# Tuning a nanobody against an oyster Sushi domain protein

The starting design is a nanobody that lies against its target, a Sushi domain-containing protein from oysters (Ostreidae), using its CDR3 loop and one face of its framework. Every structure here, and every gain, loss or lack of change, is a computed estimate rather than a measurement.

Target sequence: MLLFRISRCPWFLITVLVPCYGSLKPGFSQLQRGHRLDRKLIQSFTEVSFLDCVTECMVTPRCKSVNYFKGANYCEINYENKTTAETNYMDSAGWVYSERGHWPKELAGACSNSTCEINQTCKHKRHSEDKFFECVLSDCGIPDQKGINLNTTRREDAIGIHRRIHASCAEGYSQSGSGQLICQSNGKWKYNSVCEDIDECLSNPCQNGGTCINNDGSYTCNV

Starting nanobody: EVQLVESGGGVVQPGRSLRLSCAASGFTLSDYAMHWVRQAPGKGLEWIGNIRRDGRTKYNPSLKSLVTISRDDSTNTLYLQMNSLRAEDTAIYYCARDDDDDSDMLFDYWGKGTLVTVSS

Computed backbone of the complex, before any changes:
């Protein structure tokens, strides 16, 4: 099977000097009024239209859905959708929810065939001689440091560049910092909270001569 | 079934004018805000303007003097008049239905588009 991008395109043959990027198909967006996906935020945008909001999602590989508050022209792009984060899908008056998959990829223009990495977003270039887009960092990814518990994240928390997440420590770990993770401009989390393994072996929990081995978040008794 | 069908595109010389049509079926145009958007090669979508339920129009400031949006309620047809066409107006032109009566672009339906090529 030939990829559409490298196959013969009727538009390219008709318009000799115009590159073929495909065209929008007739469609139906399946807007979900009065709903919002909570606490799965990549980034937010102000002073944008709903179409701009959907476009930001389409150019950001990690994005799966959007929340839009029409009363304030306020956009949120999410790294989950209602299927992957069902318990976070909530009634929210004044909001509109929409999923990436309900929109044609051609909405992203030149970015629809971009090779941006999962943690990047595609930006159109106005005057490039060899590319019509560039990839820039979008987010730091979902935090995965040992001992971090994300159940305490707040509504405004986000994984995007310059955003932050409020986290707690999982069972078996103690907190030695503020609980904030800050997404730095280099795409890496700065941990203002440190979750340190509790060394349960210090209380001598093994009976009958067993040897205590401290594990991350637990302990094991040998022998 | 809601359908939007754009027509009137084609090859046109610079400096000329062109009127595009959008035939609507399955709903009454005057019950919705209707938009025109376009997509030039290698670019994202560009909003051209809208016509609201009450007939008032709003345009992209960069195109305001060059375009006019109208509708004919008796034929359920939306129009885009474009004047003084230039090569940068080469694009696929789409009509879209807004589910609300404002410029939030809450598009719930759009057509397949019509190609306009401005070339000498």
């Amino acid at each position: 099977m030939l990829l559409f991008r490298i196959s013969r395109c009727p538009w390219f043959l008709i318009t000799v000097l115009v590159p073929c990027y495909g065209s929008l198909k007739p469609g139906f967006s399946q807007l979900q009024r009065g709903h919002r996906l909570d606490r799965k935020l990549i980034q937010s945008f102000t002073e944008v239209s709903f179409l701009d909001c959907v476009t930001e999602c389409m150019v950001t590989p990690r994005c799966k859905s959007v929340n839009y508050f029409k009363g304030a022209n306020y956009c949120e792009i999410n790294y989950e959708n209602k299927t992957t984060a069902e318990t976070n899908y909530m009634d929210s008056a004044g909001w509109v929810y929409s999923e990436r998959g309900h929109w044609p990829k051609e909405l992203a223009g030149a970015c629809s065939n971009s090779t941006c990495e999962i943690n990047q977003t595609c930006k159109h270039k106005r005057h490039s001689e060899d590319k019509f887009f560039e990839c820039v960092l979008s987010d730091c990814g979902i935090p995965d440091q040992k001992g971090i518990n994300l159940n305490t994240t707040r509504r405004e928390d986000a994984i995007g560049i310059h955003r932050r997440i409020h986290a707690s420590c999982a069972e078996g770990y103690s907190q030695s910092g503020s609980g904030q993770l800050i997404c730095q401009s280099n795409g890496k989390w700065k941990y203002n909270s440190v979750c340190e393994d509790i060394d349960e072996c210090l209380s001598n929990p093994c009976q009958n001569g067993g040897t205590c081995i401290n594990n991350d978040g637990s302990y094991t008794c040998n022998v | 079934e809601v359908q939007l069908v754009e027509s009137g595109g084609g090859v046109v010389q610079p400096g000329r004018s062109l009127r595009l049509s959008c035939a609507a079926s399955g709903f009454t145009l005057s019950d919705y805000a209707m938009h025109w958007v376009r997509q030039a090669p290698g670019k994202g979508l560009e909003w051209i303007g809208n016509i609201r339920r009450d007939g008032r129009t709003k345009y992209n400031p960069s195109l305001k003097s060059l375009v006019t949006i109208s509708r004919d309620d008796s034929t359920n047809t939306l129009y885009l008049q474009m004047n003084s066409l230039r090569a940068e107006d080469t694009a696929i032109y789409y009509c879209a239905r807004d589910d609300d009566d404002d410029s939030d672009m809450l598009f719930d339906y759009w057509g397949k588009g019509t190609l306009v090529t401005v070339s000498s």

Residues are numbered sequentially along each chain, not by an antibody scheme. In CDR3, Asp99 and Asp100 form salt bridges with target Arg33 and Lys70, Leu106 rests against target Phe50, Lys70 and Val96, and the backbone just beyond it hydrogen-bonds to target Ser29. In the framework, Trp110 lies along target residues 25 to 29 and reaches target Trp103 and Pro104, while Leu45 meets a cluster of target leucines.

Each round makes substitutions in the template, the best design so far, and is judged against it.

## The CDR3 stem and neighboring CDR1

Round 1 tries F107M/Y109I. Binder Phe107 touches target Leu51 and hydrogen-bonds through its backbone to Ser29, while binder Tyr109 lies against target Phe28. Predicted binding is far weaker, and the variant has no reliable pose. Losing aromatic packing may be responsible, but this round cannot separate the two substitutions.

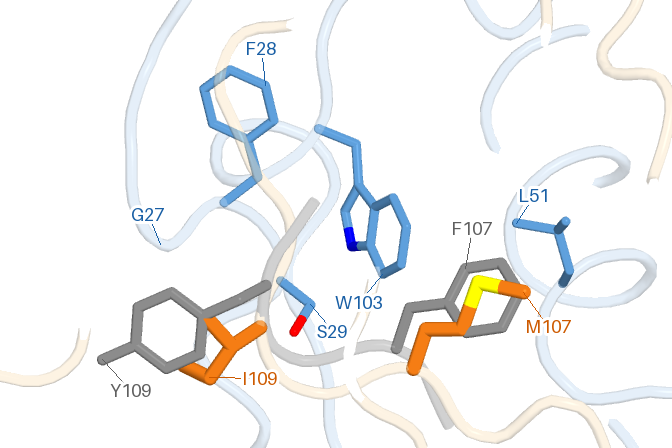
F107M/Y109I near target Phe28, Ser29, Leu51 and Trp103, with old side chains in gray, new ones in orange and target residues in blue. Each close-up shows one of several predicted models, with close polar atoms joined by dashes; only those that persist from model to model count as bonds in the text.

Round 2 makes A33P in CDR1, where the alanine has no lasting contact with the target. The result is much weaker predicted binding, with no dependable placement. Contacts do not explain this, though proline restricts the backbone and could distort the nanobody itself.

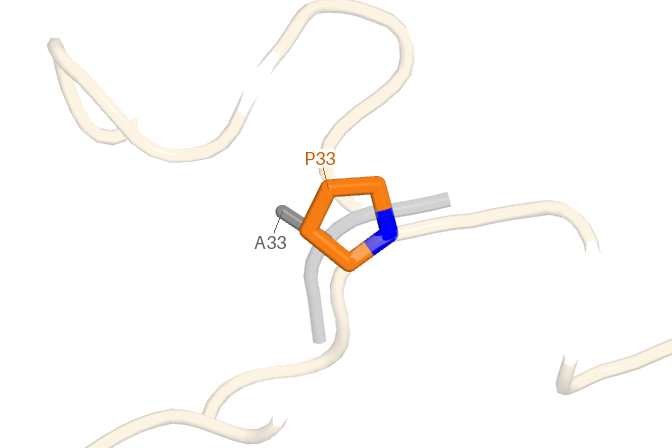
A33P, with no target residue close enough to be drawn.

## CDR3 along target Phe50, Leu51 and Ser29

In round 3, L106D replaces the leucine that sits against target Phe50, Lys70 and Val96. Predicted binding weakens sharply, leaving the pose uncertain. Although aspartate might pair with the lysine, burying a charge beside phenylalanine and valine is probably too costly.

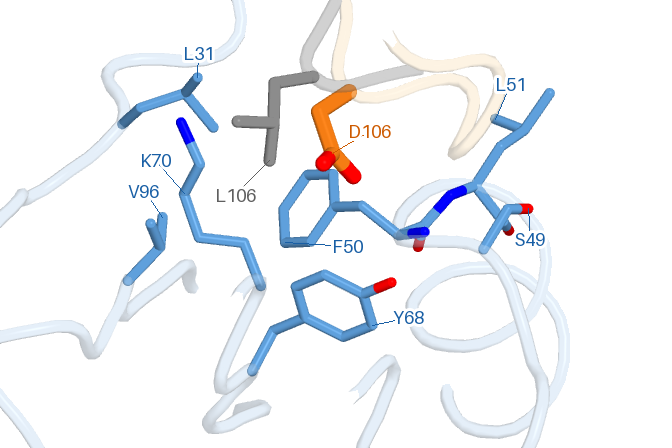
L106D laid onto the template's pose, among target Phe50, Tyr68, Lys70 and Val96.

Round 4 puts a neutral amide in place of the same leucine with L106N. Binding is again predicted to be far weaker, and no clear pose emerges. Charge alone therefore seems an incomplete explanation: the site appears to need a nonpolar side chain.

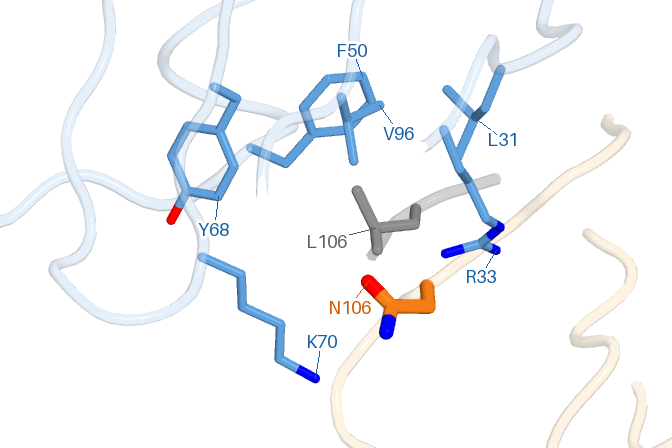
L106N with target Phe50, Tyr68, Lys70 and Val96.

Round 5, M105G, removes a side chain that leans on target Leu51. Predicted binding is weaker, and the nanobody's position becomes unclear. In this template, the lost packing or glycine's extra flexibility may unsettle the loop.

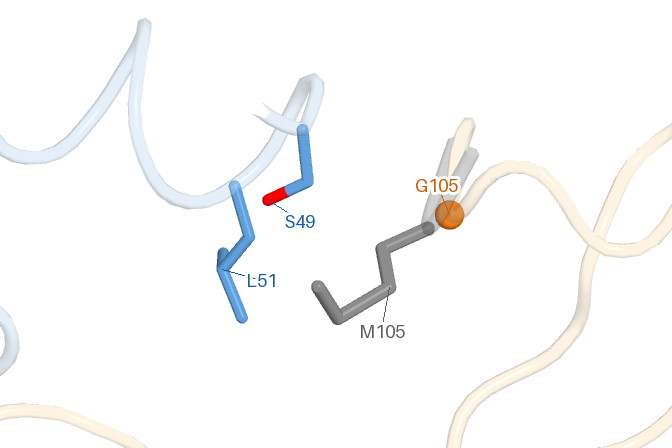
M105G beside target Ser49 and Leu51.

Round 6 tests F107M alone, exchanging the ring that touches target Leu51 for a flexible chain. This is enough to make predicted binding far weaker, without a trustworthy pose. Methionine may be too mobile to brace this part of the loop. The effect of Y109I in round 1 remains unknown.

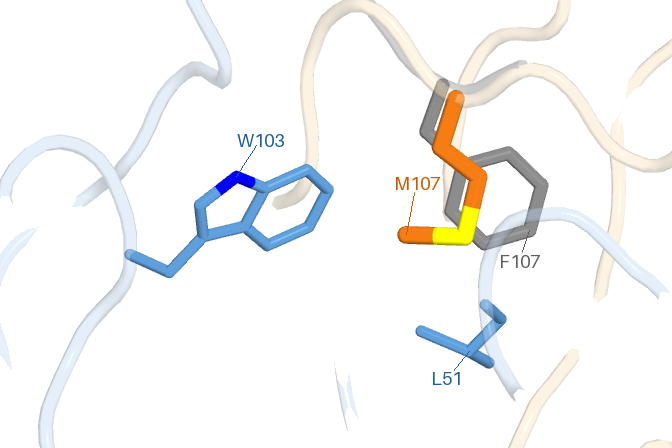
F107M near target Leu51 and Trp103.

With L106E, round 7 offers target Phe50, Lys70 and Val96 a longer acid in place of leucine. Much weaker binding is predicted, and the complex has no well-defined arrangement. Extra reach apparently cannot make up for lost hydrophobic contact.

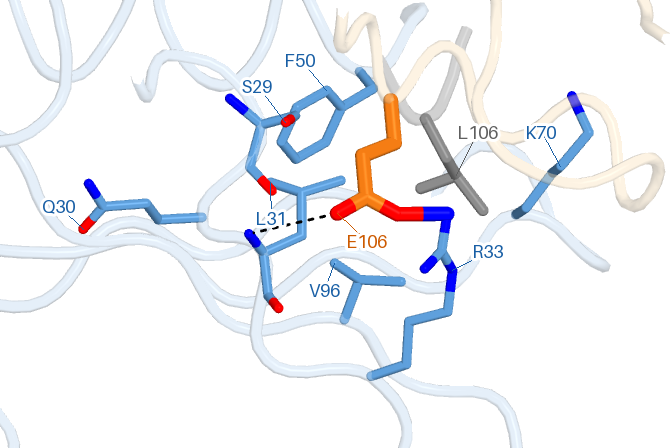
L106E with target Arg33, Phe50, Lys70 and Val96.

Round 8 reverses a charge with D108R, where the aspartate shares a backbone hydrogen bond with target Ser29. Predicted binding becomes far weaker, with no reliable structure to inspect. Arginine could in principle keep that bond, so its bulk or positive charge is the likelier problem.

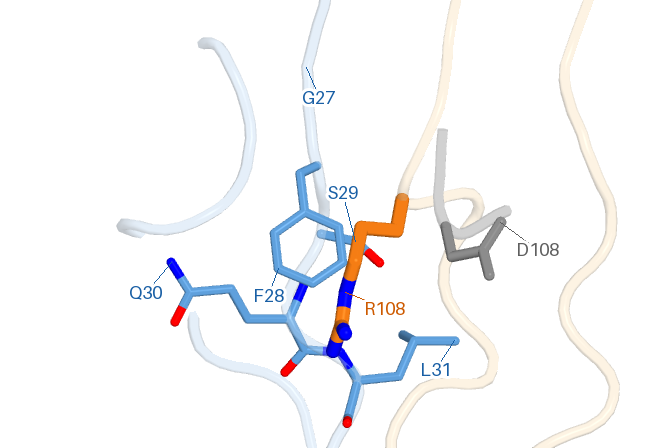
D108R laid onto the template's pose, alongside target Gly27 through Leu31.

Round 9 introduces M105Y, placing a ring where methionine meets target Leu51. The variant is predicted to bind much more weakly and finds no convincing pose. A large, rigid side chain may not fit here.

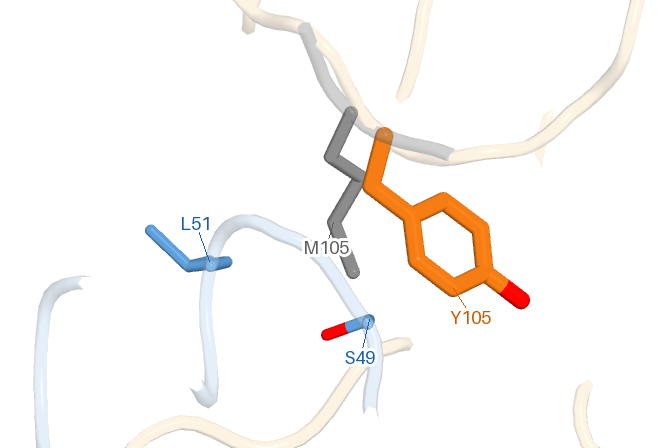
M105Y next to target Ser49 and Leu51.

## The acidic stretch facing target Arg33 and Lys70

Round 10 combines D99Y/L106S. Binder Asp99 forms the salt bridge to target Arg33, and binder Leu106 covers target Phe50, Lys70 and Val96. Predicted binding is far weaker, and the placement is unresolved. A polar serine at 106 fits the earlier losses there, although the tyrosine may also contribute.

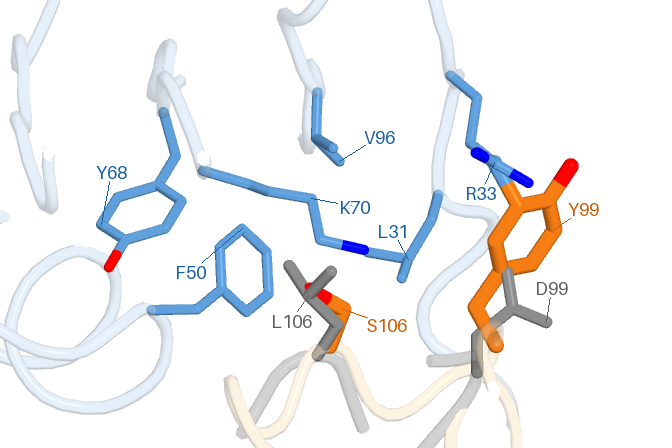
D99Y/L106S with target Arg33, Phe50, Lys70 and Val96.

Round 11 applies D100T/D104I. Binder Asp100 pairs with target Lys70, while binder Asp104 hydrogen-bonds to target Asn73 and, backbone to backbone, to Phe50. Binding is predicted to be weaker. The pose shifts, leaving Thr100 only grazing target Lys70 and Ile104 only grazing target Ser49, and binder Trp110 loses its packing against target Ser29 and Trp103. One or both aspartates probably help align the wider interface.

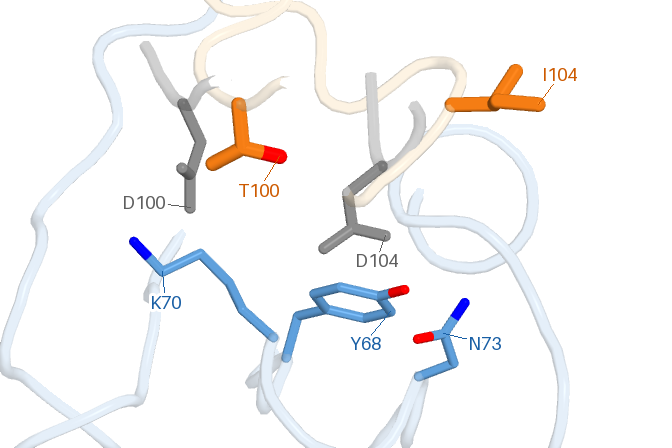
D100T/D104I near target Tyr68, Lys70 and Asn73.

Round 12, still working from the starting design, makes D99A/F107I. This removes the acid paired with target Arg33 and the ring touching target Leu51. Predicted binding is stronger, and the variant becomes the template.

Ala99 only brushes target Leu31 and Arg33, and Ile107 keeps the backbone bond to target Ser29 without the Leu51 contact. Elsewhere, binder Asp100 picks up a salt bridge with target Arg33, binder Asp108 settles against target Phe28, and framework Gly42 gains a backbone hydrogen bond with target Ala110. The smaller side chains may let the nanobody seat more closely, with branched isoleucine offering a stiffness that methionine lacks. Neither substitution can be credited alone.

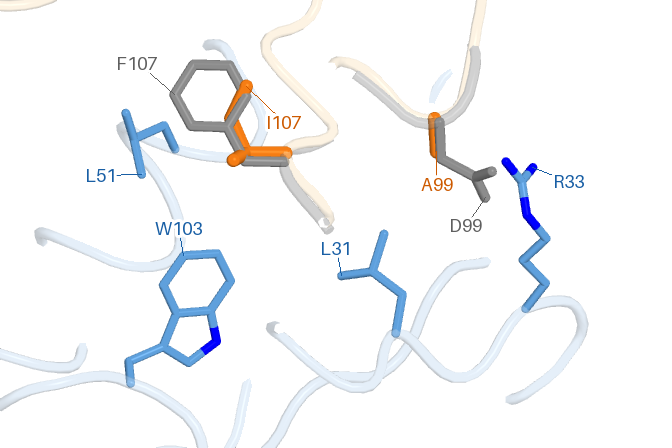
D99A/F107I with target Leu31, Arg33, Leu51 and Trp103.

Round 13 tries D102G, removing an aspartate that forms a salt bridge with target Lys70 in the new template. Stronger binding is predicted, so D102G is carried forward with D99A/F107I. Gly102 makes no persistent target contact, but binder Ala99 now packs against target Leu31, and binder Asp104 against target Tyr68. Glycine may let the loop bend more comfortably or ease repulsion among its crowded aspartates, either of which could outweigh a salt bridge.

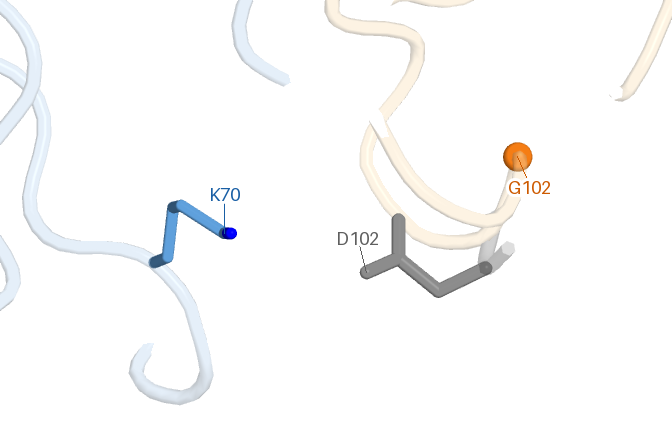
D102G near target Lys70.

## The middle of CDR3 and its neighbors

Round 14 repeats M105G on this template, where the methionine touches target Ser49 and Leu51. Predicted binding is about the same, and the template keeps Met105. Gly105 scarcely reaches target Phe50 and Leu51, while binder Ile107 gains contact with that leucine. Binder Pro41 loses its contact with target Val18, and binder Asp104 its bond to target Asn73. Compensation by Ile107 may explain the contrast with round 5, a reminder that a substitution's effect depends on its surroundings.

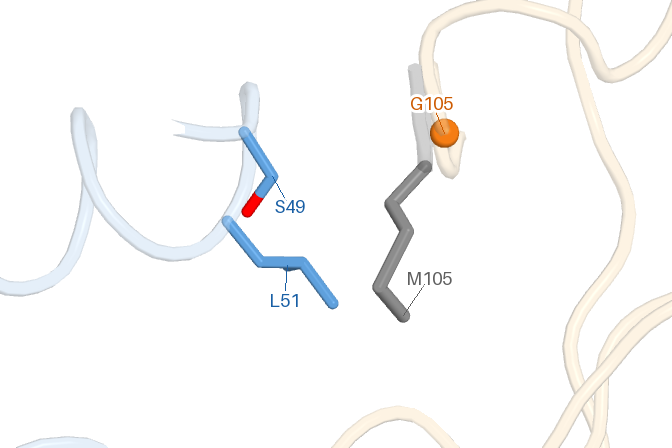
M105G with target Ser49 and Leu51.

Round 15 makes D101E, lengthening an acid that has no stable contact with the target. Predicted binding is essentially unchanged, and the template stays. Glutamate finds no partner either, as might be expected of a conservative change outside the contact surface.

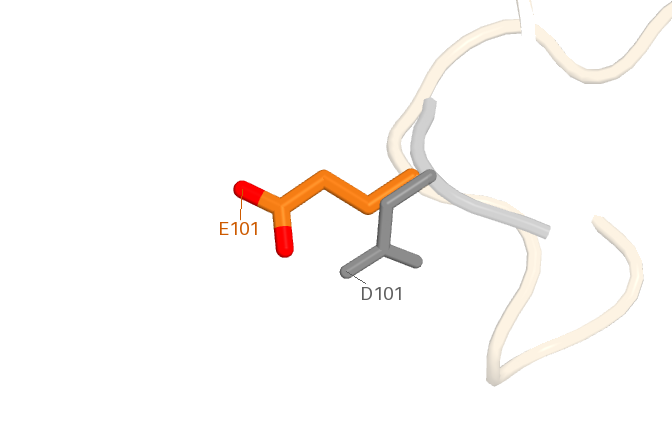
D101E, with no target residue near enough to be shown.

Round 16 tests D104S/I107V. Binder Asp104 touches target Tyr68 and hydrogen-bonds to Phe50, Gly71 and Asn73, while binder Ile107 holds the backbone bond to target Ser29. There is little difference in predicted binding, so neither substitution is kept.

Ser104 retains the target contacts except Gly71 and adds packing against Lys70, and Val107 preserves the Ser29 bond. Binder Leu106 gains target Tyr68, but framework Pro41 and Gly42 lose their contacts with target Val18 and Ala110. A small polar residue and a branched nonpolar one seem to do much the same jobs as their predecessors.

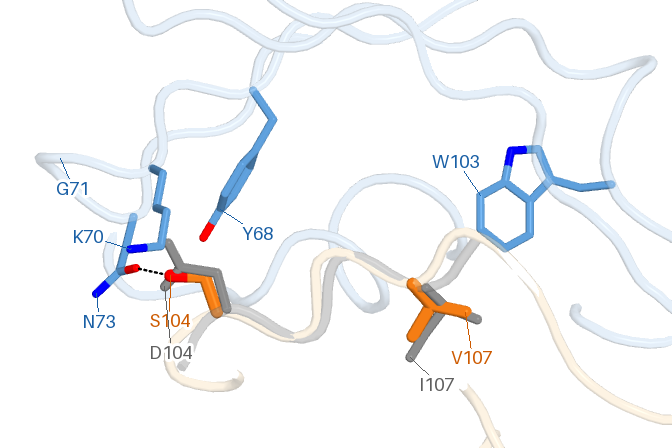
D104S/I107V with target Tyr68, Lys70, Gly71, Asn73 and Trp103.

In round 17, M105W replaces the methionine lying against target Ser49 and Leu51. Predicted binding is far weaker. Trp105 still touches Ser49 but loses Leu51. Together with the tyrosine result, this suggests that the position accommodates bulky rings poorly.

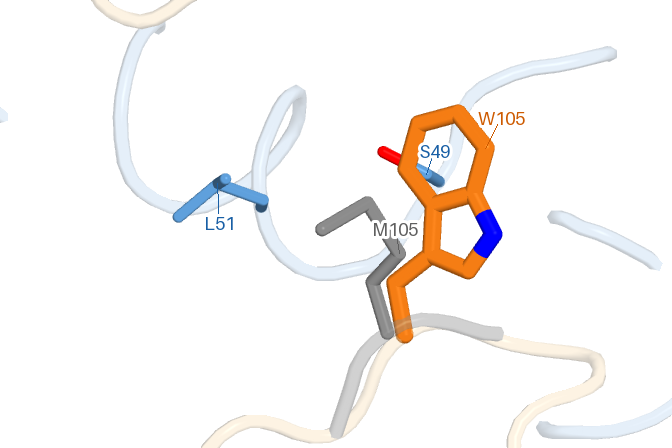
M105W beside target Ser49 and Leu51.

## The interface as a whole

The best design is the template from round 13, carrying D99A/D102G/F107I. Its predicted binding is far stronger than that of the starting design, and its interface is modelled with confidence.

Final nanobody: EVQLVESGGGVVQPGRSLRLSCAASGFTLSDYAMHWVRQAPGKGLEWIGNIRRDGRTKYNPSLKSLVTISRDDSTNTLYLQMNSLRAEDTAIYYCARDADDGSDMLIDYWGKGTLVTVSS

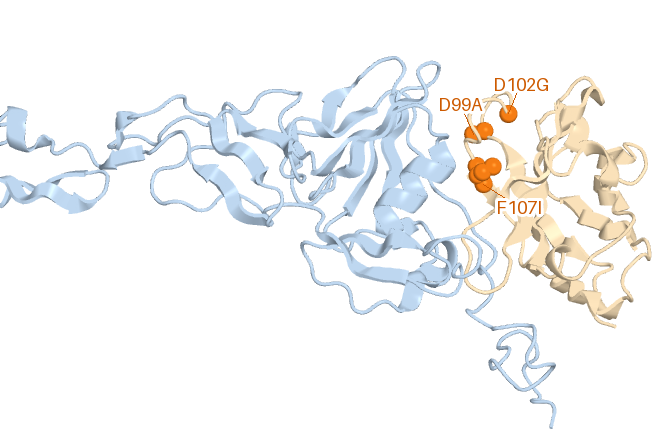
The final complex, with the target in pale blue, the nanobody in pale orange and the D99A/D102G/F107I side chains as orange spheres.

The predictions favor a binder with a hydrophobic anchor at position 106, where leucine covers target Phe50, Lys70 and Val96. Positions 107 and 108 hold target Ser29 through their backbones, with a branched nonpolar residue favored at 107, at least alongside Ala99, and aspartate preferred to arginine at 108. Framework Trp110, Leu45 and Tyr94 supply much of the remaining contact, although no round tests them.

Around that core, the predictions favor an acid at 100 facing target Lys70 and a small hydrogen-bonding residue at 104 facing target Asn73, both inferred from paired substitutions. Glycine suits 102, and methionine is the safest choice at 105. The changes predicted to be most harmful are polar or charged residues at 106, large aromatic rings at 105, methionine at 107, arginine at 108 and proline at binder position 33.